# Side-chain changes in a minibinder against a Weissella DUF1617 protein

The target, a DUF1617 family protein from Weissella: MKLKNYQIYMIGNYLQSLTLPAQVSRAKSKLIAKMNDVLRDQHDDEQELLNQFNATKTDQGWDFGTVENKQAYEVELDKLKSEIVVISISEYPTLEQALKDYFKTYDGDIAPEYADVFDAFYDALEIEENEEN

The starting 79-residue minibinder: HPPSFNDNMAEFFAQYLFRLRDKLLAAGTPKALELAERAEKLLAELKVVRAQPDSPAKDKAIQEIIQQFFATAREARQN

The two are predicted to dock like this:
Amino acid sequence: MKLKNYQIYMIGNYLQSLTLPAQVSRAKSKLIAKMNDVLRDQHDDEQELLNQFNATKTDQGWDFGTVENKQAYEVELDKLKSEIVVISISEYPTLEQALKDYFKTYDGDIAPEYADVFDAFYDALEIEENEEN
Amino acid sequence: HPPSFNDNMAEFFAQYLFRLRDKLLAAGTPKALELAERAEKLLAELKVVRAQPDSPAKDKAIQEIIQQFFATAREARQN
């Protein structure tokens, strides 16, 4: 799956909200573990960026000293969050297929706040492309 | 001990809520100011929940705050 860093938050939150069959739930758990590794790496990258901009921690986030420094930091942060990452559970081929099969024909209700994230997750599973190739 | 997926998300979404609030305050419309107040309430709730001991109830509370962030962001895009 190819995702932007910020899409991982949305997809992970969505998947945790679902009641899933046992094999699909196991596949979700493996995927969430991979997503958490990516979040940990992103945390380390963000911490390094904060250090480069001399930010100091406050109750409301971080103090950059000047508006100009904060704006420069925010430009670099947006680049980090827009980076594409690859997440795969292909080492678990039976679980990966169970996940794809479940969502290929998913007809459950989708809350409005998850409509966009469901489309992103469905496309990221590459269900139709894998079947044609 | 290592942070959970929900603990990691809570840390990032505190920053996302600050950014959403700041963007809404800059827009300055009556609806944007209403949504900015909702973002501030979610920040306050997230701070309280993050201070709790690890539990399934804490995890569920974090998930619900993130859901409300998504709803607030969607309303902001519609204005």

The site is mostly helical. Binder helix 1 runs past target Leu39, Tyr9 and His43 toward the Gln60 loop, while helix 3 lies near target Asn13 and Tyr114. Every structure and outcome here is computed, not measured. The starting design is the current lead until a variant replaces it.

## Round 1: Ile66Gln

Q: Binder Ile66 rests against target Asn13. What does Ile66Gln do to predicted affinity?

A: It lowers it sharply, so Ile66 stays. The variant cannot be placed reliably on the target; a longer, polar side chain may fit poorly here.

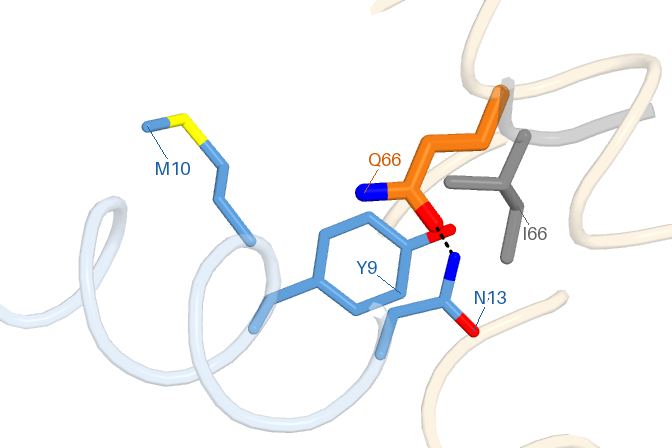
Ile66Gln, with the old side chain gray, the new one orange, and target Tyr9, Met10 and Asn13 blue. Each close-up shows one of several predicted models, with close polar atoms joined by dashes; the description keeps to bonds found in a majority of the models.

## Round 2: Phe18Asn

Q: Binder Phe18 leans on target Gln60. Is Phe18Asn a good or bad idea for binding?

A: A bad idea: predicted binding drops, and Phe18 stays. The new contacts are uncertain, but asparagine probably covers less of the target loop than the ring does.

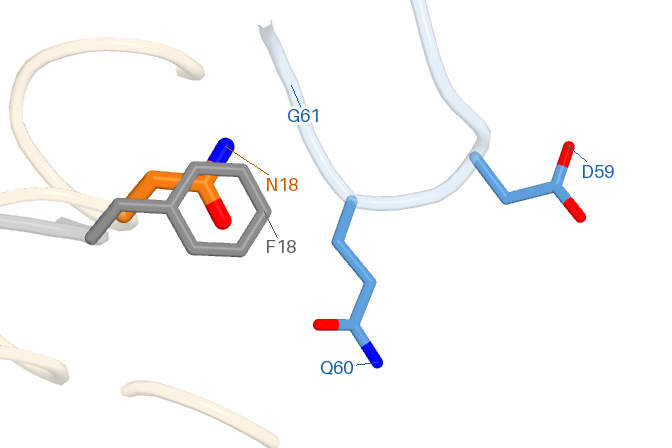
Phe18Asn beside target Asp59, Gln60 and Gly61.

## Round 3: Asn6Trp/Gln15Met/Arg21Lys

Q: Binder Asn6 hydrogen-bonds to target Gln16, while binder Gln15 and Arg21 graze target Glu46 and Gln60, respectively. How does Asn6Trp/Gln15Met/Arg21Lys affect binding?

A: It erodes predicted binding, and none of the three is kept. No dependable structure emerges, and the loss cannot be assigned to any one change.

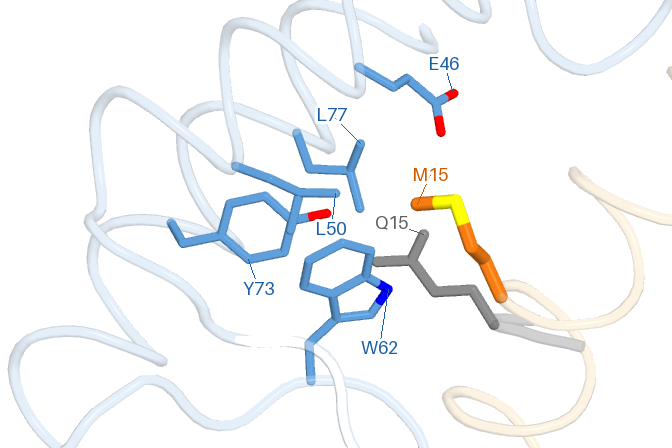
Gln15Met among target Glu46, Leu50, Trp62, Tyr73 and Leu77.

## Round 4: Phe12Ser

Q: Binder Phe12 nestles among target Tyr9, Leu39, Gln42, His43 and Glu46. Is Phe12Ser an improvement or a regression?

A: A predicted regression, so Phe12 remains. The binding arrangement is unclear, but tiny serine would likely leave this pocket largely empty.

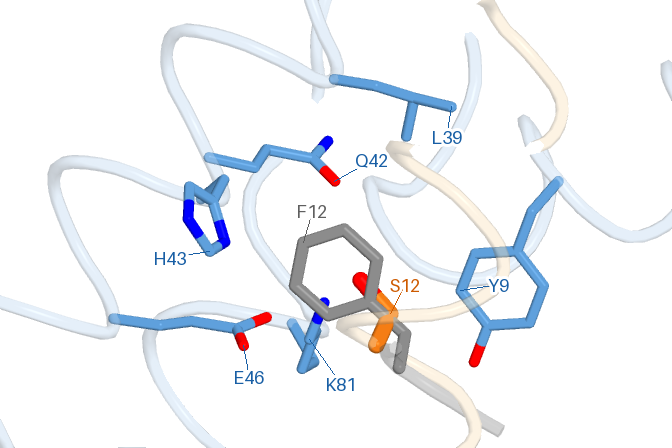
Phe12Ser amid target Tyr9, Leu39, Gln42, His43 and Glu46.

## Round 5: Pro3Tyr

Q: Pro3, in a binder loop, brushes target Asn36 and Arg40. If I introduce Pro3Tyr, does binding go down?

A: Yes, it is predicted to drop, and Pro3 stays. There are no trustworthy contacts to explain why, though proline's rigidity may help shape the entry to helix 1.

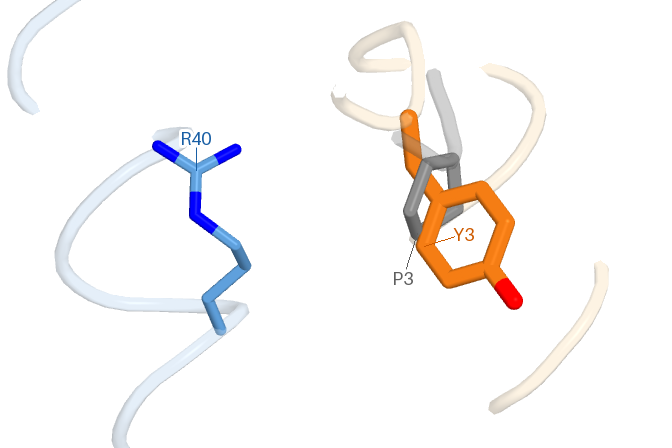
Pro3Tyr near target Arg40.

## Round 6: Phe70Tyr

Q: Binder Phe70 lies against target Met10 and Asn13. Is the Phe70Tyr version a better binder than the current lead?

A: No, it is predicted to be poorer and is set aside. Its placement is uncertain; the added hydroxyl may be costly to bury beside the target's nonpolar Met10.

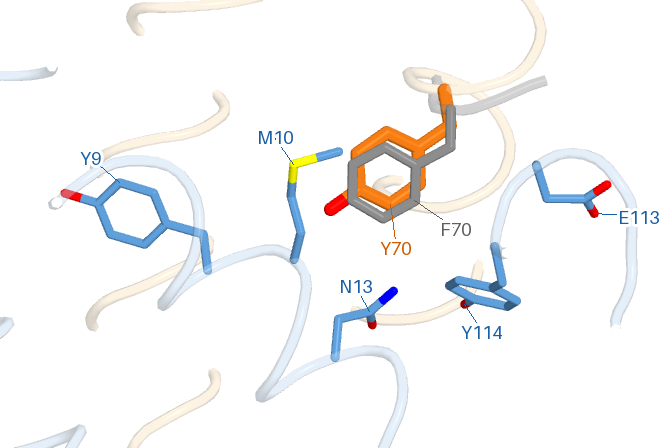
Phe70Tyr with target Tyr9, Met10, Asn13, Glu113 and Tyr114.

## Round 7: Gln67Arg

Q: Binder Gln67 touches target Tyr114 and hydrogen-bonds to it. What does Gln67Arg do to predicted affinity?

A: It raises it greatly, and this variant becomes the current lead. Arg67 still lies against target Tyr114 and adds a salt bridge to target Glu113, which binder Ala71 now also touches. Pairing a long, positive side chain with that acid probably drives the gain.

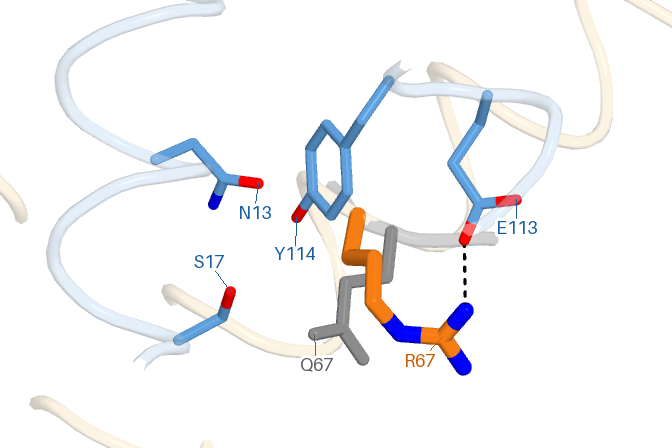
Gln67Arg beside target Glu113 and Tyr114.

## Round 8: Tyr16Met

Q: Binder Tyr16 hydrogen-bonds to target Tyr9 and Glu46 and presses against target Tyr9 and Lys81. Tyr16Met: good idea or bad?

A: Bad; modelled binding falls, and the change is dropped. Met16 only skims target Lys81 and makes neither hydrogen bond, suggesting that this spot needs a polar partner.

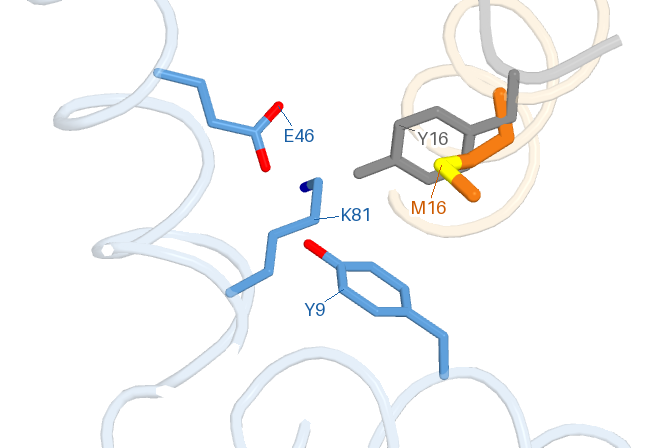
Tyr16Met among target Tyr9, Glu46 and Lys81.

## Round 9: Ala71Lys

Q: Binder Ala71 touches target Glu113. How does Ala71Lys change binding?

A: It leaves predicted binding about as is, so Ala71 stays. Lys71 touches the same glutamate without forming a salt bridge. Simply placing opposite charges near each other seems insufficient.

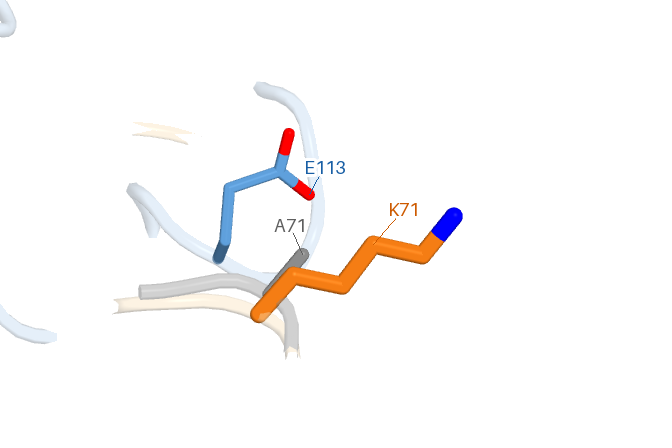
Ala71Lys next to target Glu113.

## Round 10: Arg21Ala

Q: Binder Arg21 makes glancing contact with target Gln60. Is Arg21Ala an improvement or a regression?

A: Neither; it is predicted to perform on par, and Arg21 is retained. Ala21 has no lasting contact with the target, so the arginine apparently contributes little in this design.

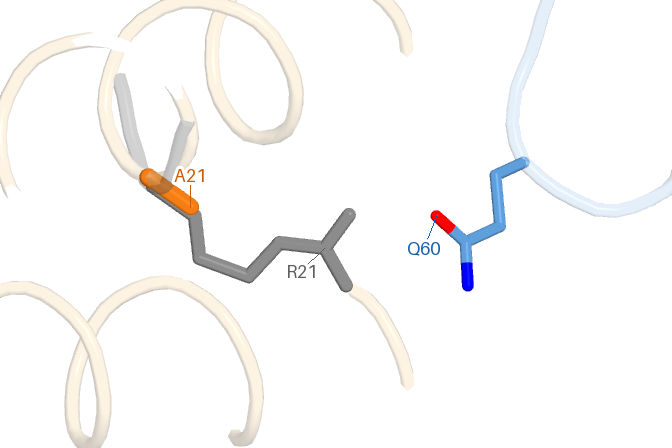
Arg21Ala near target Gln60.

## Round 11: Glu11Trp

Q: Binder Glu11 hydrogen-bonds to target His43. If I introduce Glu11Trp, does binding go down?

A: No, predicted binding goes up, and Trp11 joins the current lead. Its broad ring lies across target His43 and Glu46. The extra packing probably outweighs the lost hydrogen bond, and removing a negative charge near Glu46 may also help.

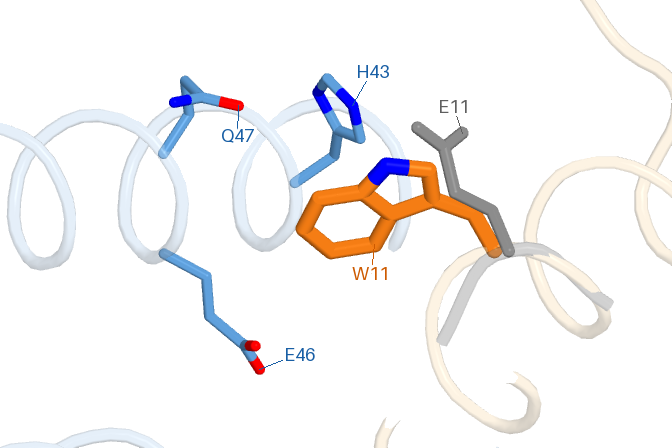
Glu11Trp beside target His43, Glu46 and Gln47.

## Round 12: Phe70Leu

Q: Binder Phe70 now contacts target Tyr9, Met10 and Asn13. Does the Phe70Leu version bind better than the current lead?

A: No, it is a poorer binder in the prediction, so Phe70 stays. Leu70 contacts target Glu113 and Tyr114 instead, and binder Tyr16 loses both hydrogen bonds. In this setting, the smaller side chain may let the interface shift unfavorably.

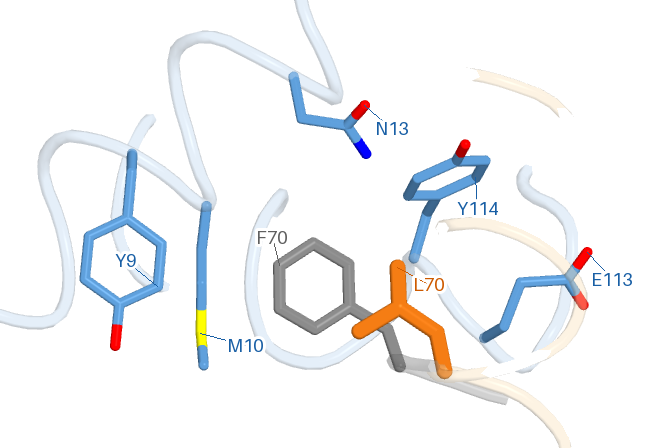
Phe70Leu with target Tyr9, Met10, Asn13, Glu113 and Tyr114.

## Round 13: Tyr16Asp

Q: Binder Tyr16 still hydrogen-bonds to target Tyr9 and Glu46 and touches target Lys81. What does Tyr16Asp do to predicted affinity?

A: It raises it, and Asp16 is carried forward. Aspartate keeps the contact and hydrogen bond with target Tyr9 and forms a salt bridge with target Lys81. That charge pairing, which neither tyrosine nor methionine offers, likely more than repays the lost bond to Glu46.

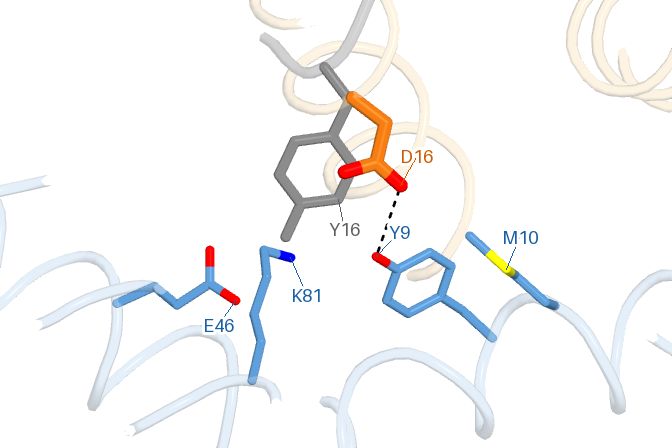
Tyr16Asp among target Tyr9, Glu46 and Lys81.

## Round 14: Phe12Met

Q: Binder Phe12 remains surrounded by target Tyr9, Leu39, Gln42, His43 and Glu46. Is Phe12Met a good or bad idea?

A: A bad idea; computed binding weakens, and Phe12 stays. Met12 reaches target Tyr9, Gln42 and His43 but misses Leu39 and Glu46. Together with the serine result, this suggests that the pocket prefers a broad ring.

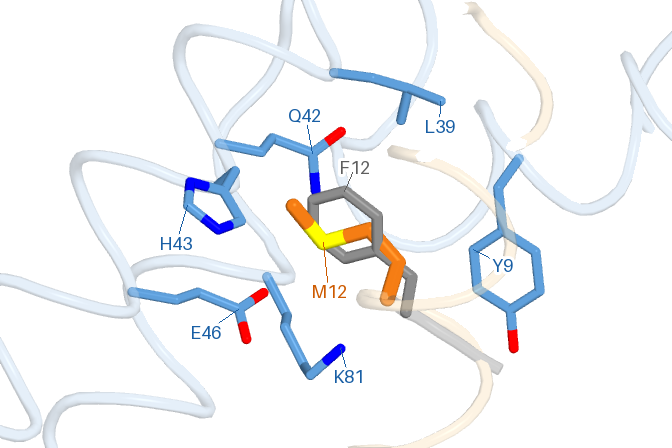
Phe12Met amid target Tyr9, Leu39, Gln42, His43 and Glu46.

## Round 15: Phe13Thr/Ile66Thr/Phe70Leu

Q: Binder Phe13 touches target Tyr9, Met10 and Asn13; binder Ile66 meets target Asn13; and binder Phe70 now sits against target Met10, Glu113 and Tyr114. How does Phe13Thr/Ile66Thr/Phe70Leu change binding?

A: It boosts predicted binding, and all three enter the current lead. Thr13 just brushes target Tyr9, Thr66 contacts target Tyr9 and Asn13, and Leu70 meets target Met10 and Tyr114. Binder Phe5 and Met9 also gain contact with target Tyr9.

Three smaller side chains may let the helices settle better onto the target. No single change earns the credit, and since Phe70Leu alone fares worse in an earlier lead, its effect seems to depend on its surroundings.

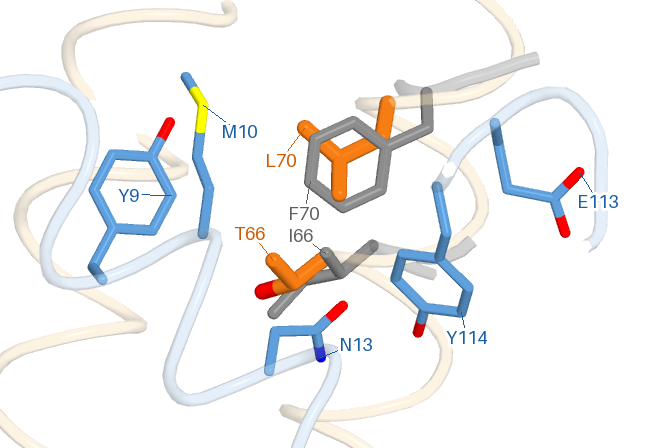
Phe70Leu and Ile66Thr with target Tyr9, Met10, Asn13 and Tyr114.

## Round 16: Phe5Asn

Q: Binder Phe5 is tucked among target Tyr9, Gly12, Ile32, Met35, Asn36 and Leu39. Is Phe5Asn an improvement or a regression?

A: A predicted regression, so Phe5 stays. Asn5 touches only target Asn36, forming a hydrogen bond, while binder Pro3 and Asn8 lose theirs to that residue. One polar link probably cannot replace a ring in this largely hydrophobic pocket.

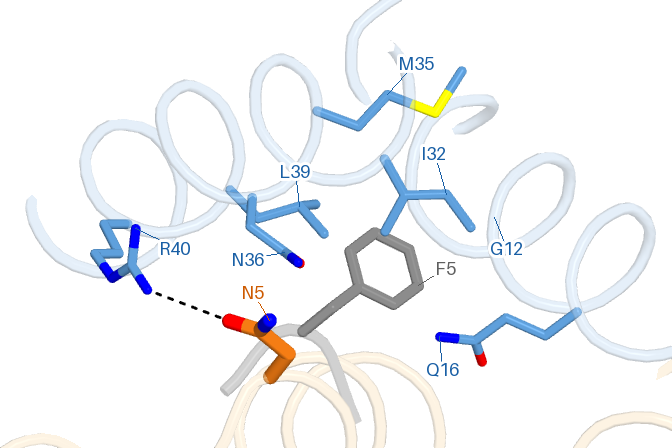
Phe5Asn among target Gly12, Ile32, Met35, Asn36 and Leu39.

## The final design and what the target wants

The best design overall carries Glu11Trp/Phe13Thr/Tyr16Asp/Ile66Thr/Gln67Arg/Phe70Leu and is predicted to bind far better than the start.

Its sequence: HPPSFNDNMAWFTAQDLFRLRDKLLAAGTPKALELAERAEKLLAELKVVRAQPDSPAKDKAIQEITRQFLATAREARQN

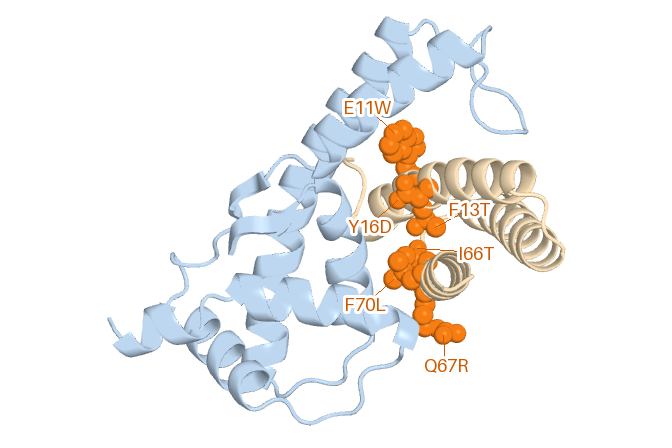
The final complex, with the target pale blue, the binder pale orange, and side chains that differ from the start as orange spheres.

The predictions favor aromatic side chains along binder helix 1: Phe5 by target Ile32 and Met35, Phe12 between target Tyr9 and His43, Trp11 over target His43 and Glu46, and Phe18 on the target's Gln60 loop. They also favor charges that form salt bridges, namely binder Asp16 with target Lys81 and binder Arg67 with target Glu113. Smaller residues at binder positions 13, 66 and 70 are favored as a set, while the changes tried alone at 21 and 71 matter little.

On the binder, the predictions argue against removing the rings at 5, 12 or 18, against tyrosine at 3, methionine at 16 or glutamine at 66, and against changing Phe70 alone to tyrosine or leucine.